# Single replacements in a nanobody against a DZANK-type domain-containing protein

Target, a bacterial DZANK-type domain-containing protein (possibly one domain of it): MNHMKRYALCPVCNFFVPAESEEQFCPICGAKLIRECLHCGKPITNPYDRFCPFCGEPYRKKHSRGKSKGKNL

Starting nanobody (VHH), numbered sequentially along the chain: QVQLQESGGGLVAAGGSLRLSCAASGNIFSVDAMGWYRQAPGKERELVASILRDGEIEYADSVKGRFTISRDNAKNTVYLAMASLKPEDTAVYYCAAVRLRRTPRPGFYDGYTIYWGQGTQVTVSS

In the starting model, the binder's CDR3 lay against target N14, F15, F16 and Y48 and reached E23, P27 and I28. CDR2 and two framework residues, Y37 and L47, met the target loop from P27 to G30. All structures and binding effects described here were computed, not measured. Each mutant carried one replacement and was compared with the current lead, initially the starting nanobody.

## CDR3 and the neighbouring CDR2 strands

The first mutant carried T103→S, at a threonine that packed against target F16 and Y48 and hydrogen-bonded to Y48. Predicted binding was essentially unchanged, and the replacement was not kept. Serine made the same contacts, suggesting that the threonine methyl group contributed little.

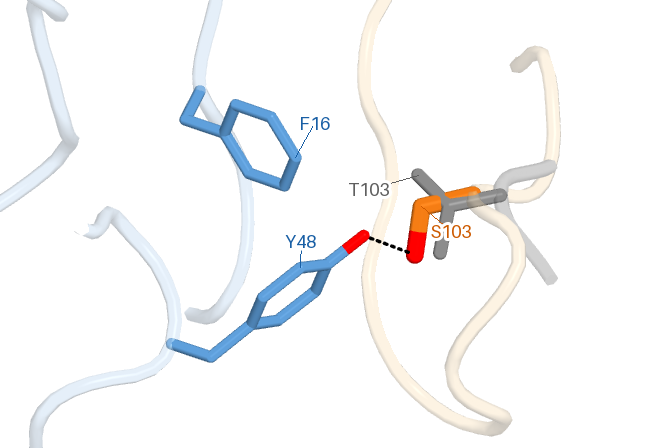
Binder T103→S beside target F16 and Y48, with the old side chain in gray, the new one in orange and target residues in blue. Dashes in these pictures mark polar contacts in a single prediction; the discussion ignores those that don't recur across predictions.

Y109→G removed a side chain that rested on target I28, at a position whose backbone hydrogen-bonded to the backbone of target N14 and F16. This was predicted to weaken binding. The mutant could not be placed reliably on the target. Glycine can still form backbone bonds, but the ring may have been needed to cover I28 and hold the loop in shape.

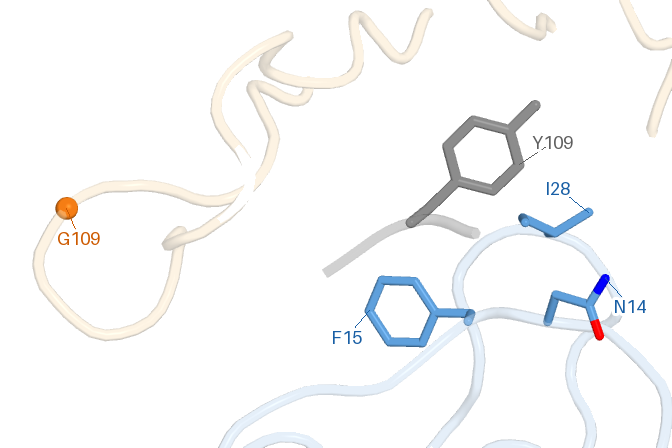
Y109→G overlaid on the current lead's pose, with target N14, F15 and I28.

F108→L exchanged the ring lying against target N14, F16 and Y48 for a branched aliphatic group. The mutant was inferior by the score, and its binding mode was uncertain. Leucine is also hydrophobic, so the flat shape of phenylalanine probably mattered beside these two target aromatics.

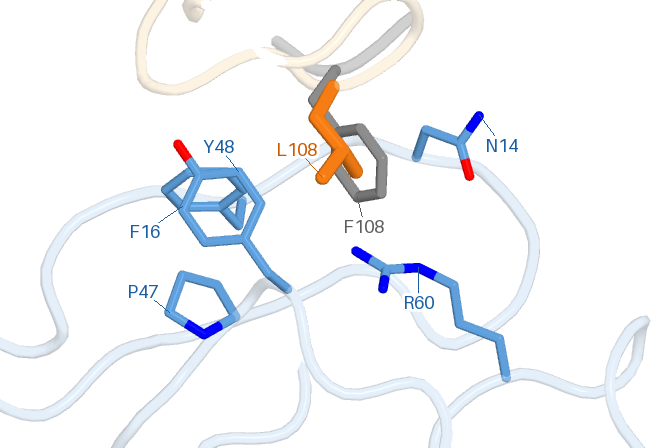
F108→L with target N14, F16, P47, Y48 and R60.

In CDR2, Y59→D replaced a tyrosine that had no consistent contact with the target. The score was about level, and the current lead stood. Aspartate only grazed target K69, apparently too loosely to benefit from the opposite charge.

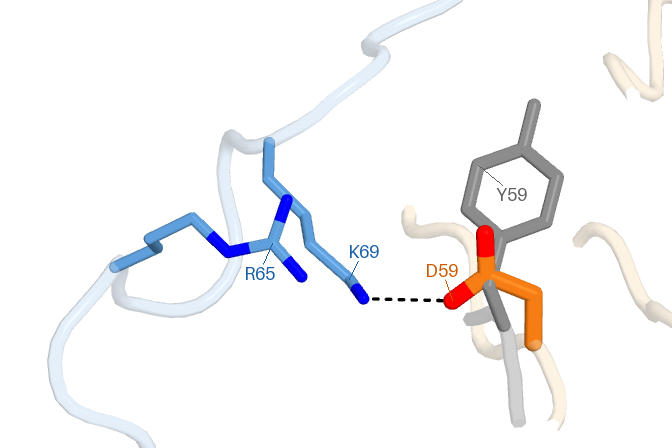
Y59→D with target R65 and K69.

F108→Y added a hydroxyl to the ring that contacted target N14, F16 and Y48. Predicted binding was reduced, and no dependable complex emerged. Together with the leucine result, this suggested a closely fitted site that suited an aromatic ring but not a longer one with a polar tip.

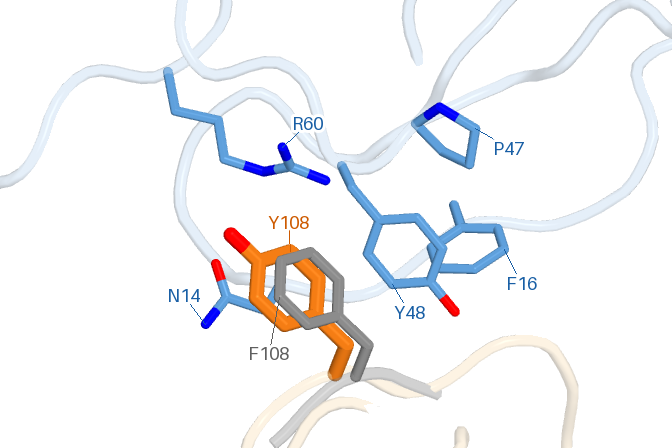
F108→Y with target N14, F16, P47, Y48 and R60.

G107→P altered a glycine whose backbone hydrogen-bonded to target N14. The replacement was predicted to weaken binding and left the pose in doubt. Proline has no amide hydrogen and restricts backbone angles, so it may have been incompatible with the turn leading into binder F108.

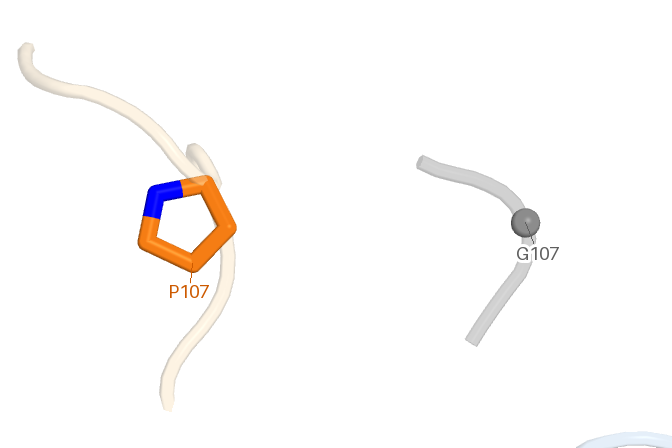
G107→P overlaid on the current lead's pose, with no target residue close enough to be drawn.

S50→T added a methyl group to the CDR2 serine that hydrogen-bonded to the backbone of target I28. The mutant scored much like the current lead and was not retained. The pose shifted, and threonine packed on I28 without the hydrogen bond, so one interaction may have offset the other.

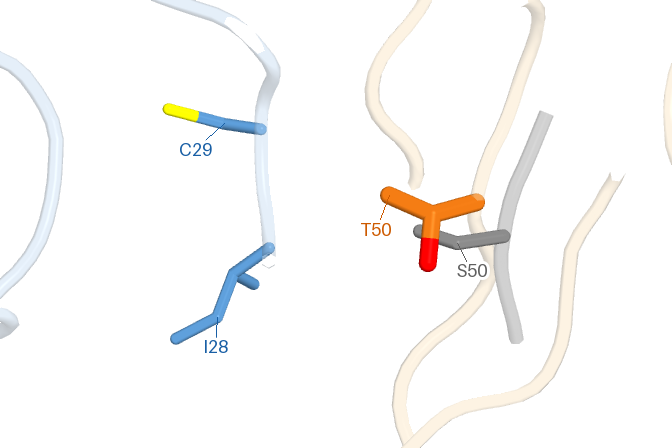
S50→T with target I28 and C29.

Y109→L put an aliphatic side chain in place of the tyrosine that lay on target I28 and paired through its backbone with target N14 and F16. It proved inferior by the score, with no trustworthy pose. Since neither glycine nor leucine could stand in, the position probably depended on the size or shape of tyrosine as well as its backbone.

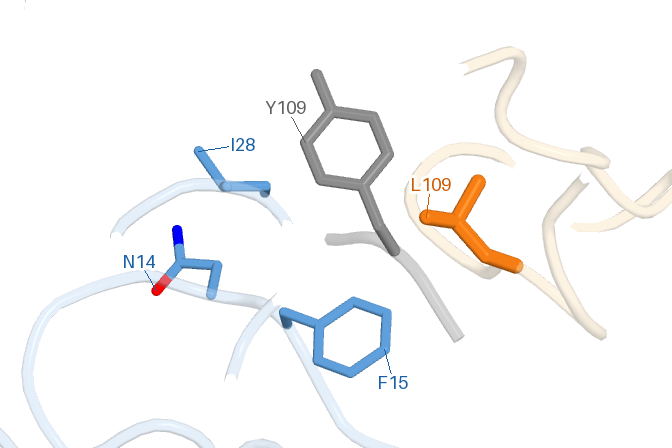
Y109→L overlaid on the current lead's pose, with target N14, F15 and I28.

## CDR3 beside target F15

G111→R placed a long, positively charged side chain where glycine had only brushed target F15 and F16. Predicted binding fell, and the mutant's position on the target was unresolved. The light contact of glycine did not necessarily mean that there was room for more.

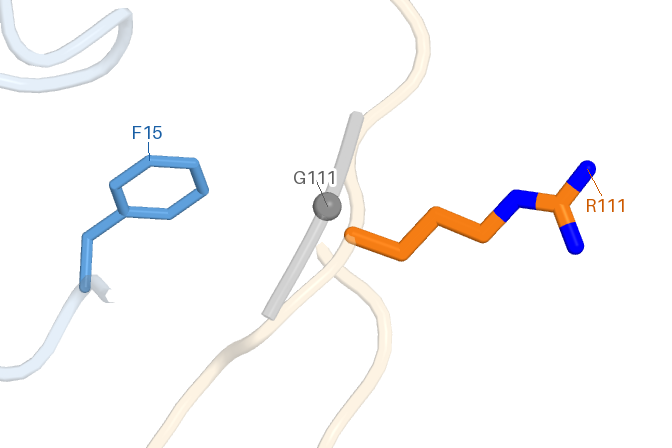
G111→R with target F15.

G111→M offered the same two target phenylalanines a flexible, nonpolar side chain. This mutant was also inferior by the score and lacked a reliable pose. Methionine usually packs well on aromatic rings, so charge alone was unlikely to account for the arginine result.

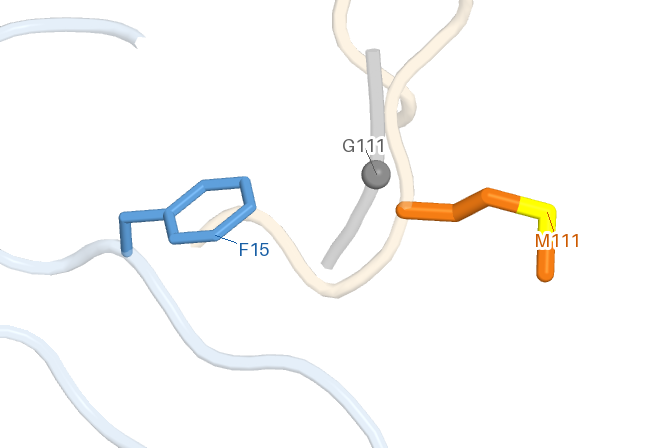
G111→M with target F15.

G111→H introduced a polar ring at the glycine skirting target F15 and F16. It was predicted to weaken binding, again without a well-defined complex. Three different chemistries had fared alike, implying either tight space or a backbone conformation that favored glycine. The starting nanobody remained the current lead.

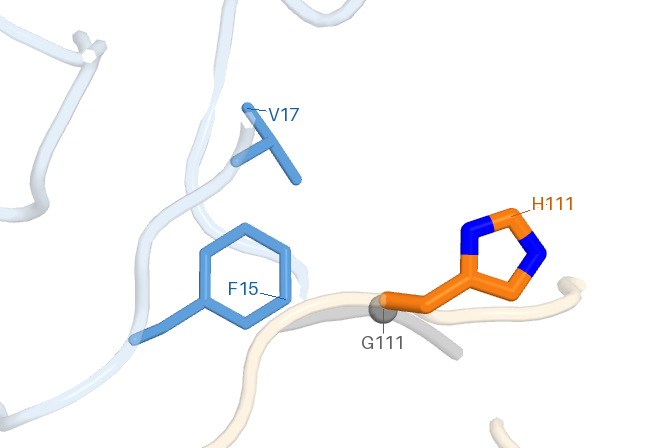
G111→H with target F15 and V17.

## CDR1, CDR2 and CDR3 around the target loops

In CDR1, A33→V enlarged an alanine that made no persistent target contact. Predicted binding was greatly improved, and this mutant became the current lead. Valine touched target I28 only lightly, but the pose shifted. So small a contact hardly explained the gain, which may have come from a better seating of the whole binder.

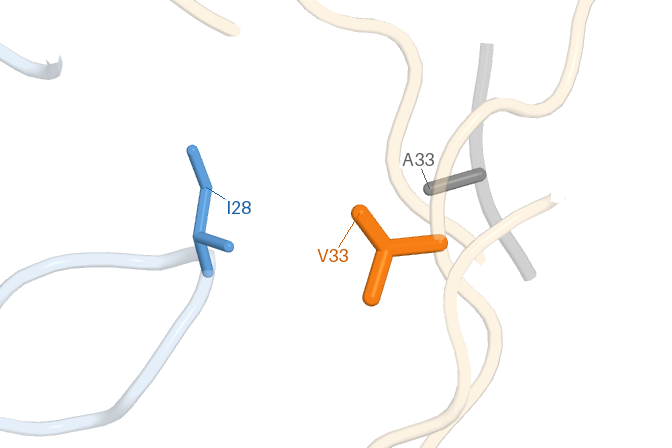
A33→V with target I28.

Y59→G, made with V33 in place, removed the CDR2 tyrosine that still had no regular contact with the target. The mutant was superior by the score and was carried forward. Glycine barely reached target L73, and the contacts did not explain the result. Aspartate had been neutral here, so glycine's flexibility may have counted for more than loss of the ring, although the two were tested in different backgrounds.

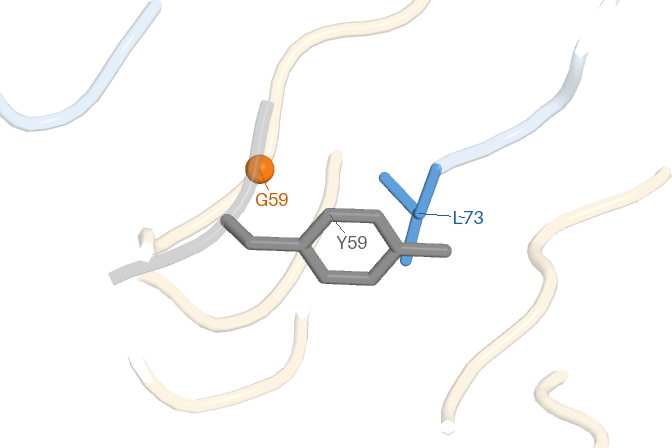
Y59→G with target L73.

V33→T substituted a hydroxyl for one methyl group of the valine, which in the current lead lightly touched target P27 and I28. Predicted binding was reduced, and valine was kept. Threonine retained only a faint contact with P27. The two side chains are similar in shape, so this spot probably favored a nonpolar group, with alanine too short to serve as well.

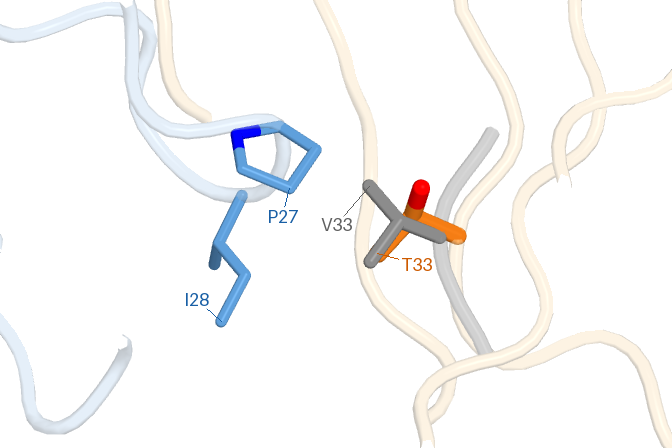
V33→T with target P27 and I28.

G107→E added an acidic side chain to the CDR3 glycine whose backbone bonded to target N14. The mutant was far inferior by the score and was discarded. The N14 bond survived, but binder L52 no longer packed on target I28, nor binder T103 on target Y48. Binder Y37 gained a hydrogen bond to the target P27 backbone and binder I69 packed on target L73, evidently without compensating. As with proline, the loss of glycine may have distorted the turn, here with effects across the interface.

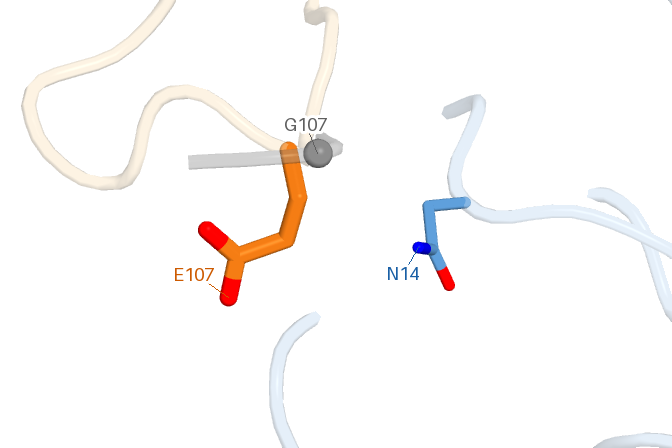
G107→E with target N14.

E58→Y replaced a CDR2 glutamate that packed on target C29 and formed a salt bridge with target K62. This was predicted to strengthen binding, and the mutant became the current lead. Tyrosine packed against target V12, C13, I28, C29 and S64, a largely nonpolar patch that probably suited a ring better than a carboxylate. Nearby, binder G55 and I57 gained backbone hydrogen bonds to the backbone of target S68 and R65, respectively, and binder E56 packed on target S64. The ring may thus have helped the target's tail settle along CDR2.

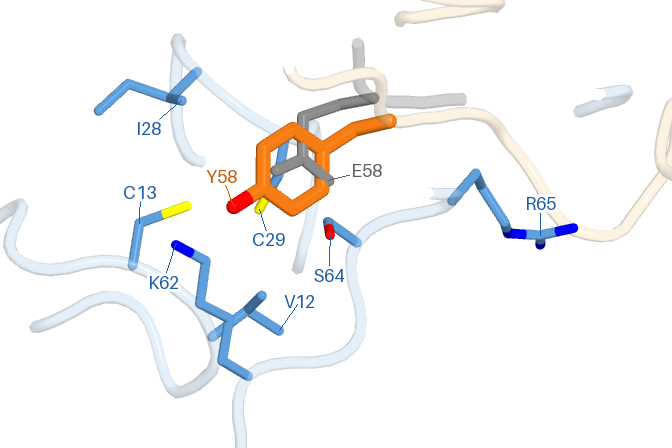
E58→Y with target V12, C13, I28, C29, K62, S64 and R65.

## The assembled interface

The best design combined A33→V, Y59→G and E58→Y. It was far superior to the starting nanobody by the score, and its interface was predicted with confidence.

Final sequence: QVQLQESGGGLVAAGGSLRLSCAASGNIFSVDVMGWYRQAPGKERELVASILRDGEIYGADSVKGRFTISRDNAKNTVYLAMASLKPEDTAVYYCAAVRLRRTPRPGFYDGYTIYWGQGTQVTVSS

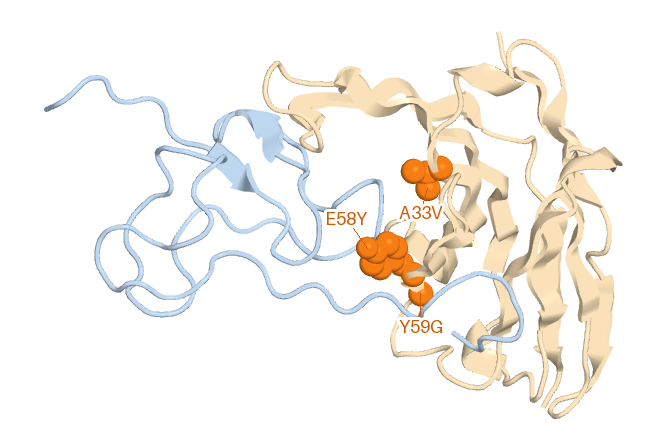
The final complex, with the target in pale blue, the binder in pale orange and the side chains that differ from the start as orange spheres.

The predictions favored leaving the CDR3 core intact: phenylalanine at binder position 108 against target N14, F16 and Y48, tyrosine at 109 over target I28 with its backbone paired to the target's, and glycines at 107 and 111. Every replacement tried at these positions reduced predicted binding, although most gave uncertain poses that left the reasons tentative. Serine and threonine served about equally at binder positions 103 and 50.

Around target I28, which binder L52 and L100 also covered, the predictions favored nonpolar packing, with valine at binder position 33 and tyrosine at 58. Glycine was preferred at 59, where its backbone bonded to target R65 in the final model. The target's basic tail was met by CDR2 backbone bonds and by salt bridges from binder D54, E56 and D61 to target K67, K62 and R65, respectively, though these acidic residues were not tested individually. The changes the predictions argued against were replacing the CDR3 glycines, altering the rings at 108 and 109, and putting a polar group at 33.